Side-chain edits in a nanobody against a HicA family toxin

Target, a bacterial addiction module toxin of the HicA family: MNTATKLLNAMRQNPNDWAMAKLLTVAKQHGIEVRSTGGSHHVFSHPSAKDPLSVPAHRPIKAIYIKRFVALIDQILE

Starting binder, a nanobody (VHH): QVQLVESGGGSVQAGGSLRLSCVASGQTKNLYALGWFRQAPGKEREGVAALNKVLDSTYYADSVKGRFTVSLDNAKNTVYLQMNSLKPEDTALYYCAATTNLNAEELNEDSYRYWGQGTQVTVSA

Structure prediction before any mutation:
């Protein structure tokens, strides 16, 4: 099980206390395009997901954004 | 794709109750939100109640708070709308809707991609 898969499983089990670097690791494994908007937000996009997901970069990232990020990956994997 | 089929509509006197059901089928695993919308004759369609599967939260229009309850039975892929203390102004065609949009505003119809055919609710004075 690679690092990105372990991170995703950990996020799914506990969405608290995550930083952007870990989301970027997972995004890279799944071919997700990431754009930084002035350093305050990262926008995650992928052809299999019709709407980009914007996540604030401030640490720790609120659990609602981690839950949405996990849901994005699950939609791409479907 | 997702298919939605509503049932449970009908006629009831003011003060009565009805329970609407919406069975979802197809690619339902990754739905983000499911909701109920209604459209009275000559009016725009409005959000009534919604359930967010990812955040485990429910949302209600001010006009129905305390009277309506939305719930989900995951085993049956069925979302319900329990409507109590019905009023004549609740008369409308009620639609079930669903979306995979992770940025969805739960009571905004523009966020929803899948729609049922609607079920009529008529509340007489």
């Amino acid at each position: 099980m690679n690092t990105a898969t372990k991170l995703l499983n950990a996020m799914r089990q506990n969405p608290n206390d995550w930083a952007m670097a870990k989301l970027l690791t997972v995004a890279k494994q799944h071919g997700i395009e990431v754009r930084s908007t002035g350093g305050s937000h990262h926008v995650f996009s992928h052809p299999s997901a019709k709407d980009p997901l914007s996540v604030p970069a401030h640490r720790p990232i609120k659990a609602i954004y981690i839950k949405r990020f996990v849901a994005l990956i699950d939609q791409i994997l479907e | 794709q997702v298919q939605l089929v509503e049932s449970g509509g009908g006629s009831v006197q003011a003060g009565g109750s009805l329970r609407l059901s919406c069975v979802a089928s197809g690619q339902t695993k990754n739905l983000y939100a499911l909701g109920w919308f209604r459209q009275a004759p000559g009016k725009e369609r409005e959000g009534v109640a919604a359930l967010n599967k990812v955040l485990d939260s429910t949302y209600y229009a001010d006009s129905v708070k305390g009277r309506f309850t939305v719930s989900l039975d995951n085993a049956k892929n069925t979302v319900y709308l329990q409507m109590n203390s019905l009023k004549p102004e609740d008369t409308a065609l009620y639609y079930c809707a669903a979306t995979t949009n992770l940025n969805a505003e739960e009571l905004n119809e523009d966020s929803y991609r899948y729609w049922g055919q609607g079920t009529q609710v008529t509340v007489s004075a």

The site on the target combines a helical face (Ile64, Lys67, Arg68, Ala71, Leu72, Asp74 and Gln75), strand residues Leu53 and Ser54, and loop residues Ser48, Lys50, Asp51, Pro52 and Glu78. The nanobody meets it with all three of its binding loops, CDR1, CDR2 and CDR3. Residues are numbered sequentially along each chain, not by an antibody scheme.

Every structure here is computed, and every verdict on binding comes from a prediction about the interface rather than a measurement. Each trial makes one edit to the current lead, the best design so far, which at first is the starting binder.

Trial 1. How is the thermodynamic favourability of binding affected by changing leucine 55 to valine in CDR2? Result: It is predicted to go down. Leu55 rests against the target's Ile64 and Lys67, whereas Val55 reaches only Ile64. Valine is still hydrophobic but is a carbon shorter, which probably leaves it unable to span both helix residues. The current lead keeps its leucine.

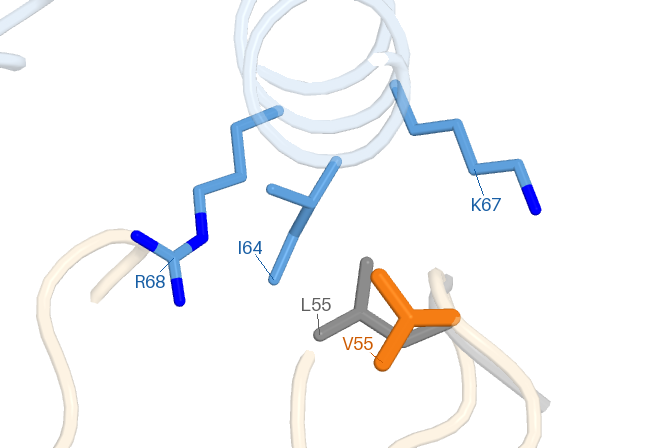
Leucine 55 to valine, with the old side chain in gray, the new one in orange and the target's Ile64, Lys67 and Arg68 in blue. Each close-up shows one of several predicted models, with close polar atoms joined by dashes; the text counts only contacts that most of the models share.

Trial 2. Does changing asparagine 101 to arginine in CDR3 impair binding to the target? Result: Yes, predicted binding is severely impaired. Asn101 lies against the target's Asp51, so a positive charge might seem a natural partner, but the arginine variant cannot be placed reliably on the target. The long side chain may not fit, though there are no trustworthy new contacts to confirm this. The edit is dropped.

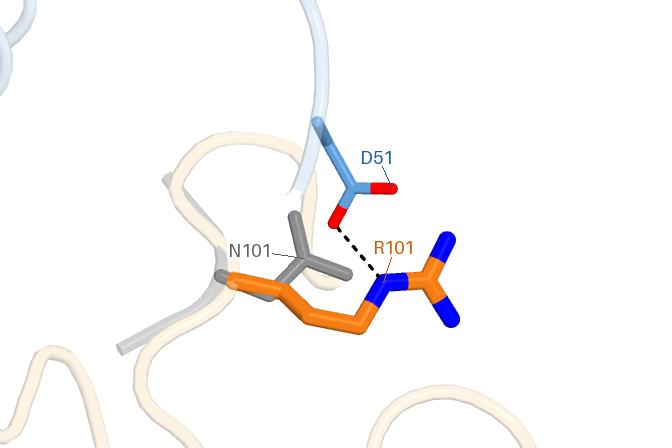
Asparagine 101 to arginine, shown with the target's Asp51.

Trial 3. Does changing asparagine 103 to alanine in CDR3 strengthen or weaken the complex? Result: It weakens the modelled complex greatly. Asn103 forms a hydrogen bond to the backbone of the target's Pro52, which alanine's methyl group cannot do, and the variant has no well-defined binding position. That bond plausibly helps fasten CDR3 to the target's loop. Asn103 stays.

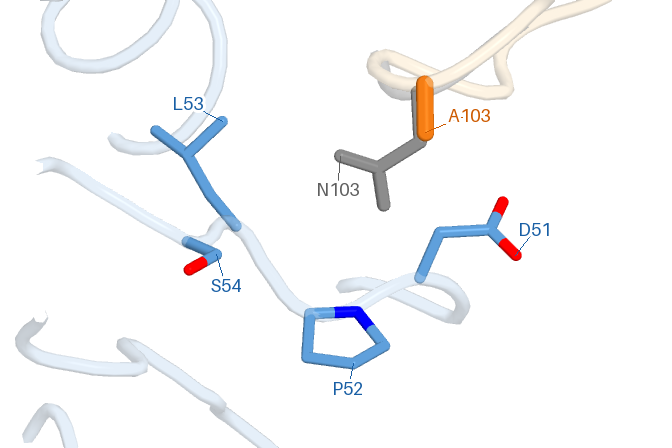
Asparagine 103 to alanine, beside the target's Asp51, Pro52, Leu53 and Ser54.

Trial 4. Does changing leucine 55 to phenylalanine in CDR2 do anything to binding at all? Result: Yes, it is expected to weaken it sharply. Leucine's fit against the target's Ile64 and Lys67 gives way to an uncertain arrangement of the two proteins. Since the smaller valine also falls short, this spot seems to need a particular size and shape as well as hydrophobicity. Leu55 is retained.

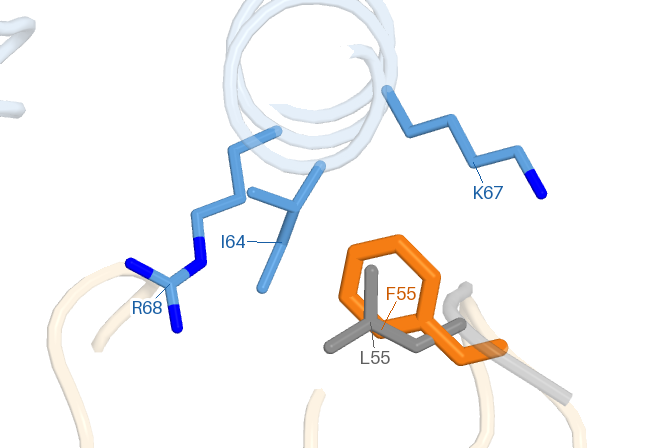
Leucine 55 to phenylalanine, near the target's Ile64, Lys67 and Arg68.

Trial 5. What happens to the favourability of binding on changing asparagine 30 to arginine in CDR1? Result: It goes down steeply in the prediction. Asn30 nestles against the target's Asp74 and Gln75, hydrogen bonding to the Asp74 backbone and to Glu78, while its own backbone bonds to Gln75. Arg30 gains a salt bridge with Glu78, bonds to the Gln75 backbone and touches both residues, but loses hold of Asp74. The charge pair apparently cannot replace the close network of a short amide, and the edit is set aside.

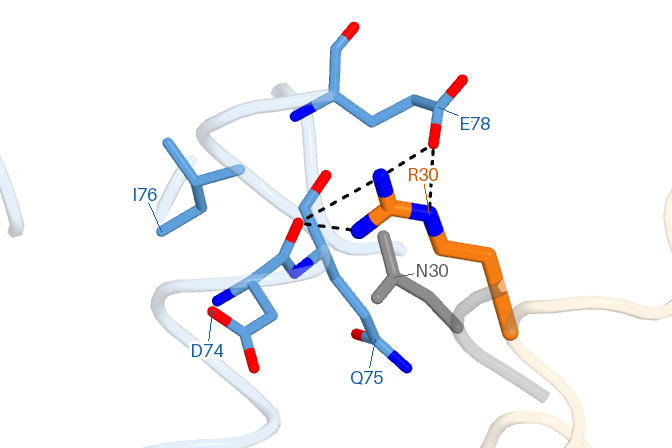
Asparagine 30 to arginine, with the target's Asp74, Gln75, Ile76 and Glu78.

Trial 6. Does changing asparagine 101 to threonine in CDR3 impair binding? Result: Yes, the predicted loss is large. Asparagine sits against the target's Asp51, but with threonine no dependable complex emerges. Threonine is small and polar, so bulk alone cannot account for both this result and the arginine one. Asparagine may help shape the loop, although its contact with Asp51 does not settle the matter. The current lead is unchanged.

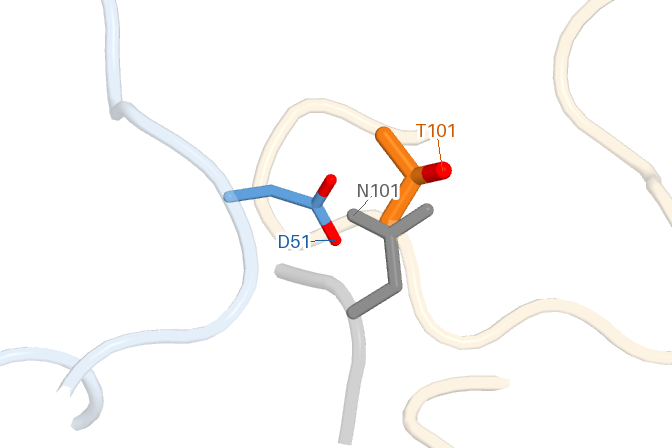
Asparagine 101 to threonine, next to the target's Asp51.

Trial 7. Does changing leucine 102 to isoleucine in CDR3 strengthen or weaken the complex? Result: It is predicted to weaken it. Leu102 fits against Ala71, Leu72 and Gln75 on the target's helix. Ile102 keeps Leu72 and picks up Leu53, but leaves Ala71 and Gln75, and the binder's Asn30 loses its hydrogen bond to the Asp74 backbone. The two side chains are isomers, so branching closer to the backbone probably shifts how the nanobody sits. Leu102 stays.

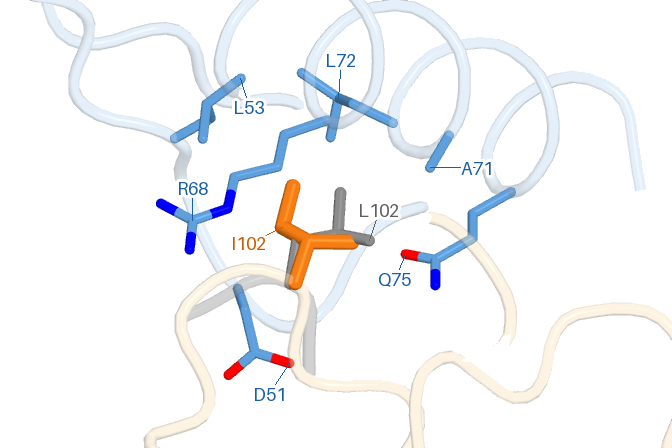
Leucine 102 to isoleucine, among target residues including Leu53, Ala71, Leu72 and Gln75.

Trial 8. Does changing asparagine 103 to arginine in CDR3 make any difference to binding? Result: Yes, computed binding is much weaker. The original side chain bonds to the backbone of the target's Pro52, while the variant yields no convincing bound structure. Arginine can donate hydrogen bonds, but from much farther out. Together with the alanine result, this suggests a need for a polar group at asparagine's reach. The edit is not kept.

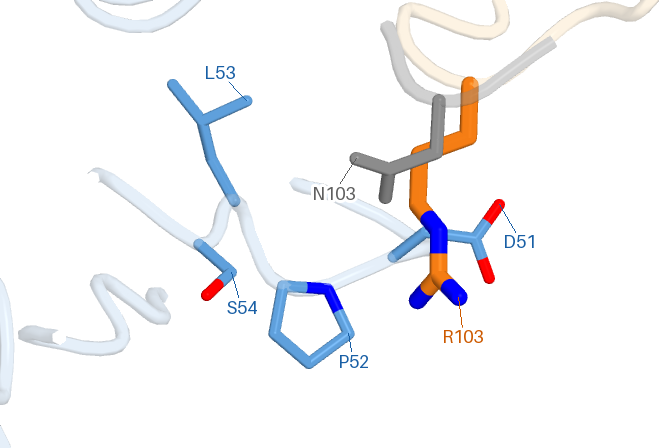
Asparagine 103 to arginine, alongside the target's Asp51, Pro52, Leu53 and Ser54.

Trial 9. How is the favourability of binding affected by changing asparagine 30 to glutamate in CDR1? Result: It is predicted to fall a long way. Asparagine's network with the target's Asp74, Gln75 and Glu78 is replaced by an unreliable placement of the binder. Glutamate cannot normally donate a side-chain hydrogen bond, and it brings negative charge toward acidic residues. Repulsion may contribute, but arginine also fares badly, so the shared problem is probably loss of the compact amide. Asn30 remains.

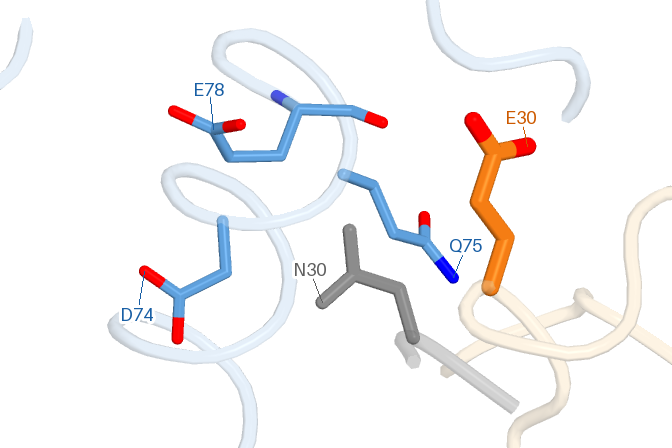
Asparagine 30 to glutamate, facing the target's Asp74, Gln75 and Glu78.

Trial 10. Does changing valine 54 to tyrosine in CDR2 impair binding? Result: Yes, modelled binding is badly impaired. Val54 touches the target's Lys67 and Ala71. Tyr54 instead lies along Val70, Ala71 and Asp74 and hydrogen bonds to Asp74, while the binder's Tyr32 gains contact with Ala71. However, Asn30 loses its bonds to the Asp74 backbone and Glu78. The large ring appears to win contacts at the expense of more valuable ones in CDR1. The current lead keeps valine.

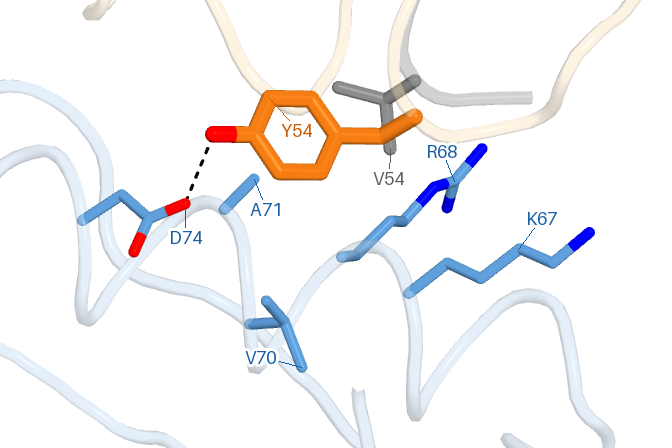
Valine 54 to tyrosine, with the target's Lys67, Arg68, Val70, Ala71 and Asp74.

Trial 11. Does changing glutamine 27 to histidine in CDR1 strengthen or weaken the complex? Result: It does neither, with predicted binding about the same. Gln27 only grazes the target's Glu78, and His27 does likewise. Exchanging one polar, largely uncharged side chain for another at the rim seems to cost little and add little. Gln27 is carried forward.

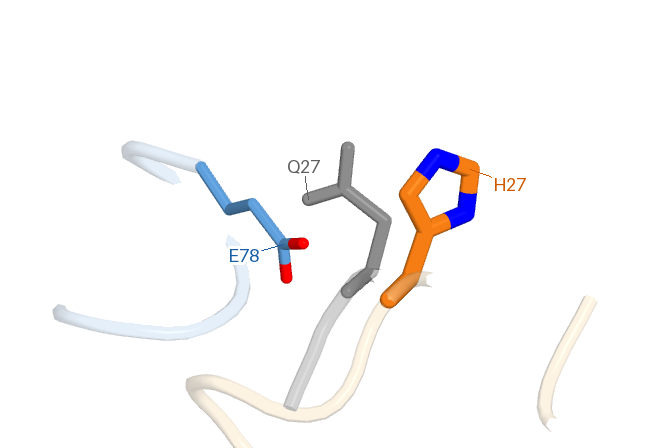
Glutamine 27 to histidine, near the target's Glu78.

Trial 12. Does changing arginine 113 to tryptophan in CDR3 do anything to binding? Result: Yes, it is expected to weaken it. Arg113 leans on the target's Lys50 and forms a salt bridge with Asp51. Trp113 touches both but has no charge to pair with the aspartate, and the binder's Asn101 also loses contact with Asp51. A bulky aromatic ring seems a poor match for this charged loop, and the edit is dropped.

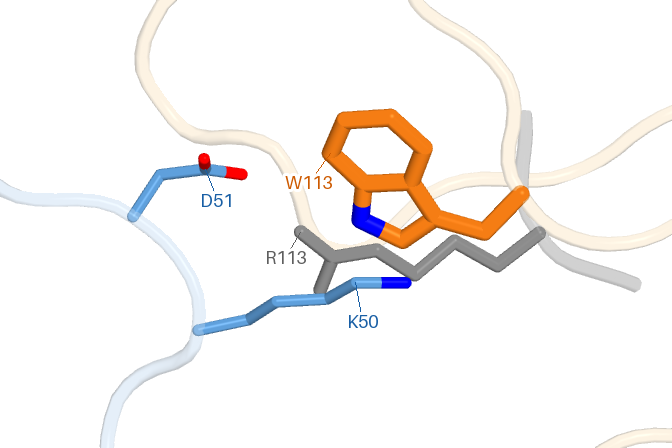
Arginine 113 to tryptophan, beside the target's Lys50 and Asp51.

Trial 13. How does the favourability of binding respond to changing threonine 100 to leucine in CDR3? Result: It is predicted to go up. Thr100 engages the target's Gln75 through a hydrogen bond from the binder's backbone. Leu100 preserves that bond and also lays its side chain against Gln75. Glutamine has a nonpolar stretch below its amide, and leucine probably has the reach to cover it. This variant becomes the current lead.

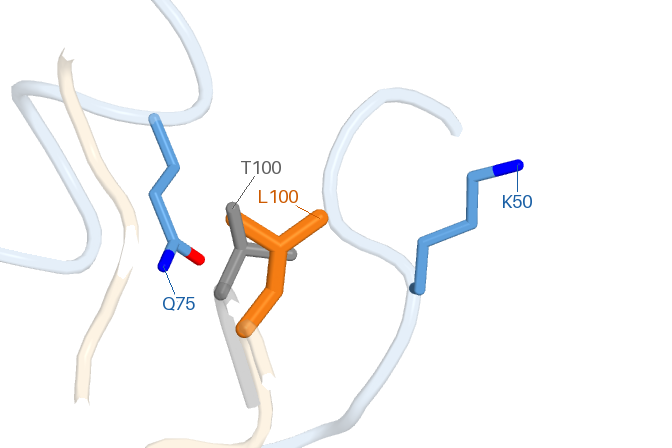
Threonine 100 to leucine, with the target's Lys50 and Gln75.

Trial 14. Does changing asparagine 101 to tyrosine in CDR3 impair binding? Result: Yes, predicted binding suffers heavily. Asn101 adjoins the target's Asp51, whereas the tyrosine variant settles into no credible position. Charged, small polar and aromatic replacements have now all done poorly here. That points to something specific to asparagine, perhaps its backbone preferences, which the contacts do not reveal. The current lead continues with Leu100 and Asn101.

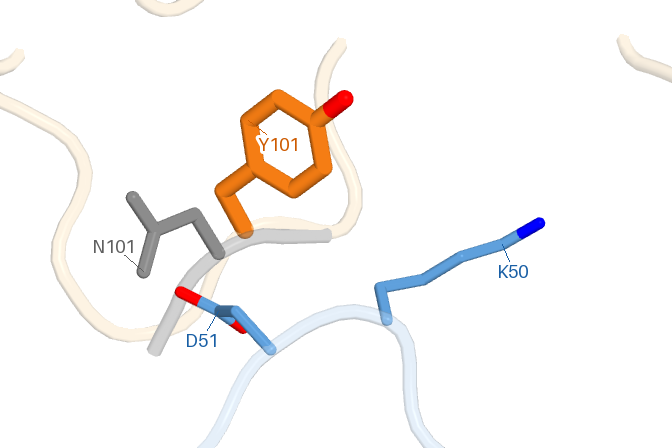
Asparagine 101 to tyrosine, close to the target's Lys50 and Asp51.

Trial 15. Does changing leucine 102 to threonine in CDR3 strengthen or weaken the complex? Result: It weakens it drastically in the model. In the current lead, Leu102 covers the target's Ala71, Leu72 and Gln75, and its backbone also hydrogen bonds to Arg68. With threonine, the binding arrangement becomes doubtful. Threonine branches early, as isoleucine does, and is also smaller and polar, which probably makes it an even poorer fit for this largely nonpolar patch. Leucine is kept.

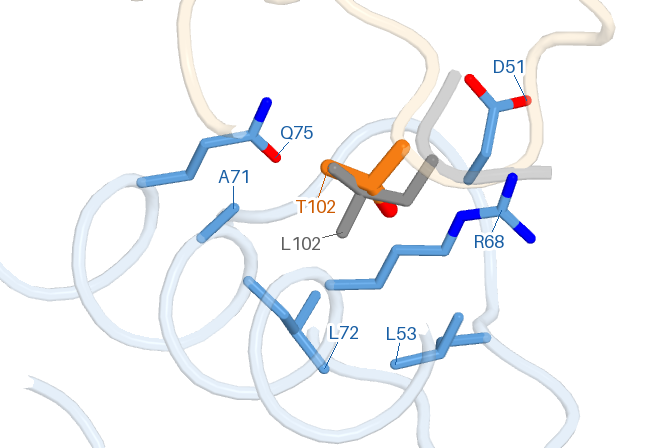
Leucine 102 to threonine, among target residues including Arg68, Ala71, Leu72 and Gln75.

Trial 16. Does changing glutamine 27 to arginine in CDR1 affect binding at all? Result: Yes, it is predicted to strengthen it. Where Gln27 just brushes the target's Glu78, Arg27 lies against it, forms a salt bridge with it and hydrogen bonds to the Gln75 backbone. Length and positive charge together likely achieve what histidine does not, and at this rim position there is little existing contact to sacrifice. The variant, carrying Arg27 and Leu100, becomes the current lead.

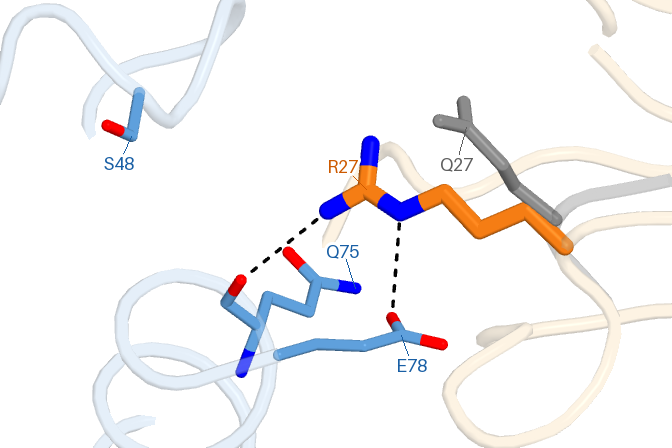
Glutamine 27 to arginine, with the target's Ser48, Gln75 and Glu78.

Trial 17. How is the favourability of binding affected by changing leucine 100 to isoleucine in CDR3? Result: The prediction is that it goes down. Ile100 keeps the backbone hydrogen bond to the target's Gln75 but lacks leucine's side-chain contact with it, and the binder's Leu102 loses its backbone bond to Arg68. Isoleucine, like the original threonine, branches next to the backbone, so leucine's advantage seems to lie in shape rather than hydrophobicity alone. Leu100 stays.

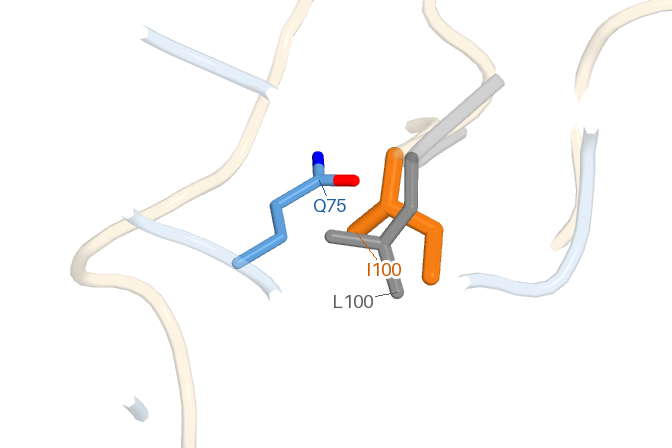
Leucine 100 to isoleucine, beside the target's Gln75.

The best design overall comes from trial 16 and combines threonine 100 to leucine with glutamine 27 to arginine. It is predicted to bind far better than the starting nanobody, and its interface is modelled with confidence.

Final sequence: QVQLVESGGGSVQAGGSLRLSCVASGRTKNLYALGWFRQAPGKEREGVAALNKVLDSTYYADSVKGRFTVSLDNAKNTVYLQMNSLKPEDTALYYCAATLNLNAEELNEDSYRYWGQGTQVTVSA

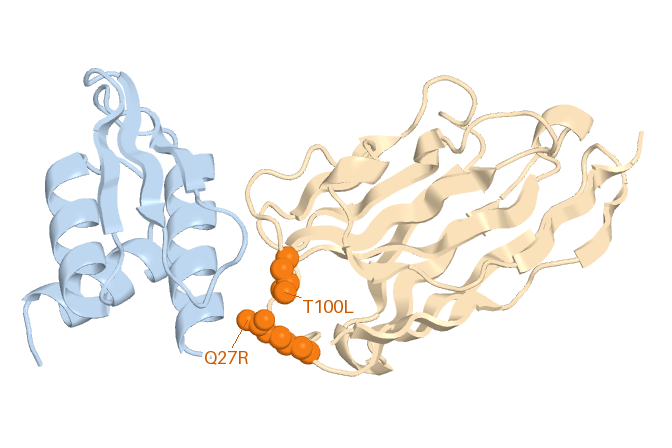
The whole final complex, with the target in pale blue, the binder in pale orange and the side chains that differ from the start as orange spheres.

Against this target, the predictions favor a binder that closely surrounds Gln75 and the helix leading up to it. In CDR3, that means leucine at 100 against Gln75 and leucine at 102 against Ala71, Leu72 and Gln75. In CDR1, it means a long, positive side chain at 27 to reach Glu78 and a compact asparagine at 30 to bond with Asp74 and Glu78. The binder's Tyr32, which no trial edits, bonds to the target's Arg68. In CDR2, modest aliphatic side chains suit the helix, with valine at 54 by Lys67 and Ala71 and leucine at 55 across Ile64 and Lys67.

At the target's Asp51 and Pro52 loop, the predictions favor asparagine at binder positions 101 and 103. Arginine is preferred to tryptophan at 113, though in the final model it sits near the like-charged Lys50 and no longer shows its salt bridge to Asp51, so its role is less certain.

The edits to avoid, by these predictions, are aromatic rings at 54 and 55, early-branching side chains in place of the leucines at 55, 100 and 102, and replacements for the asparagines at 30, 101 and 103. A nearby acidic residue on the target is not reason enough for arginine, which helps modelled binding at the loosely engaged position 27 but harms it wherever it replaces one of those asparagines.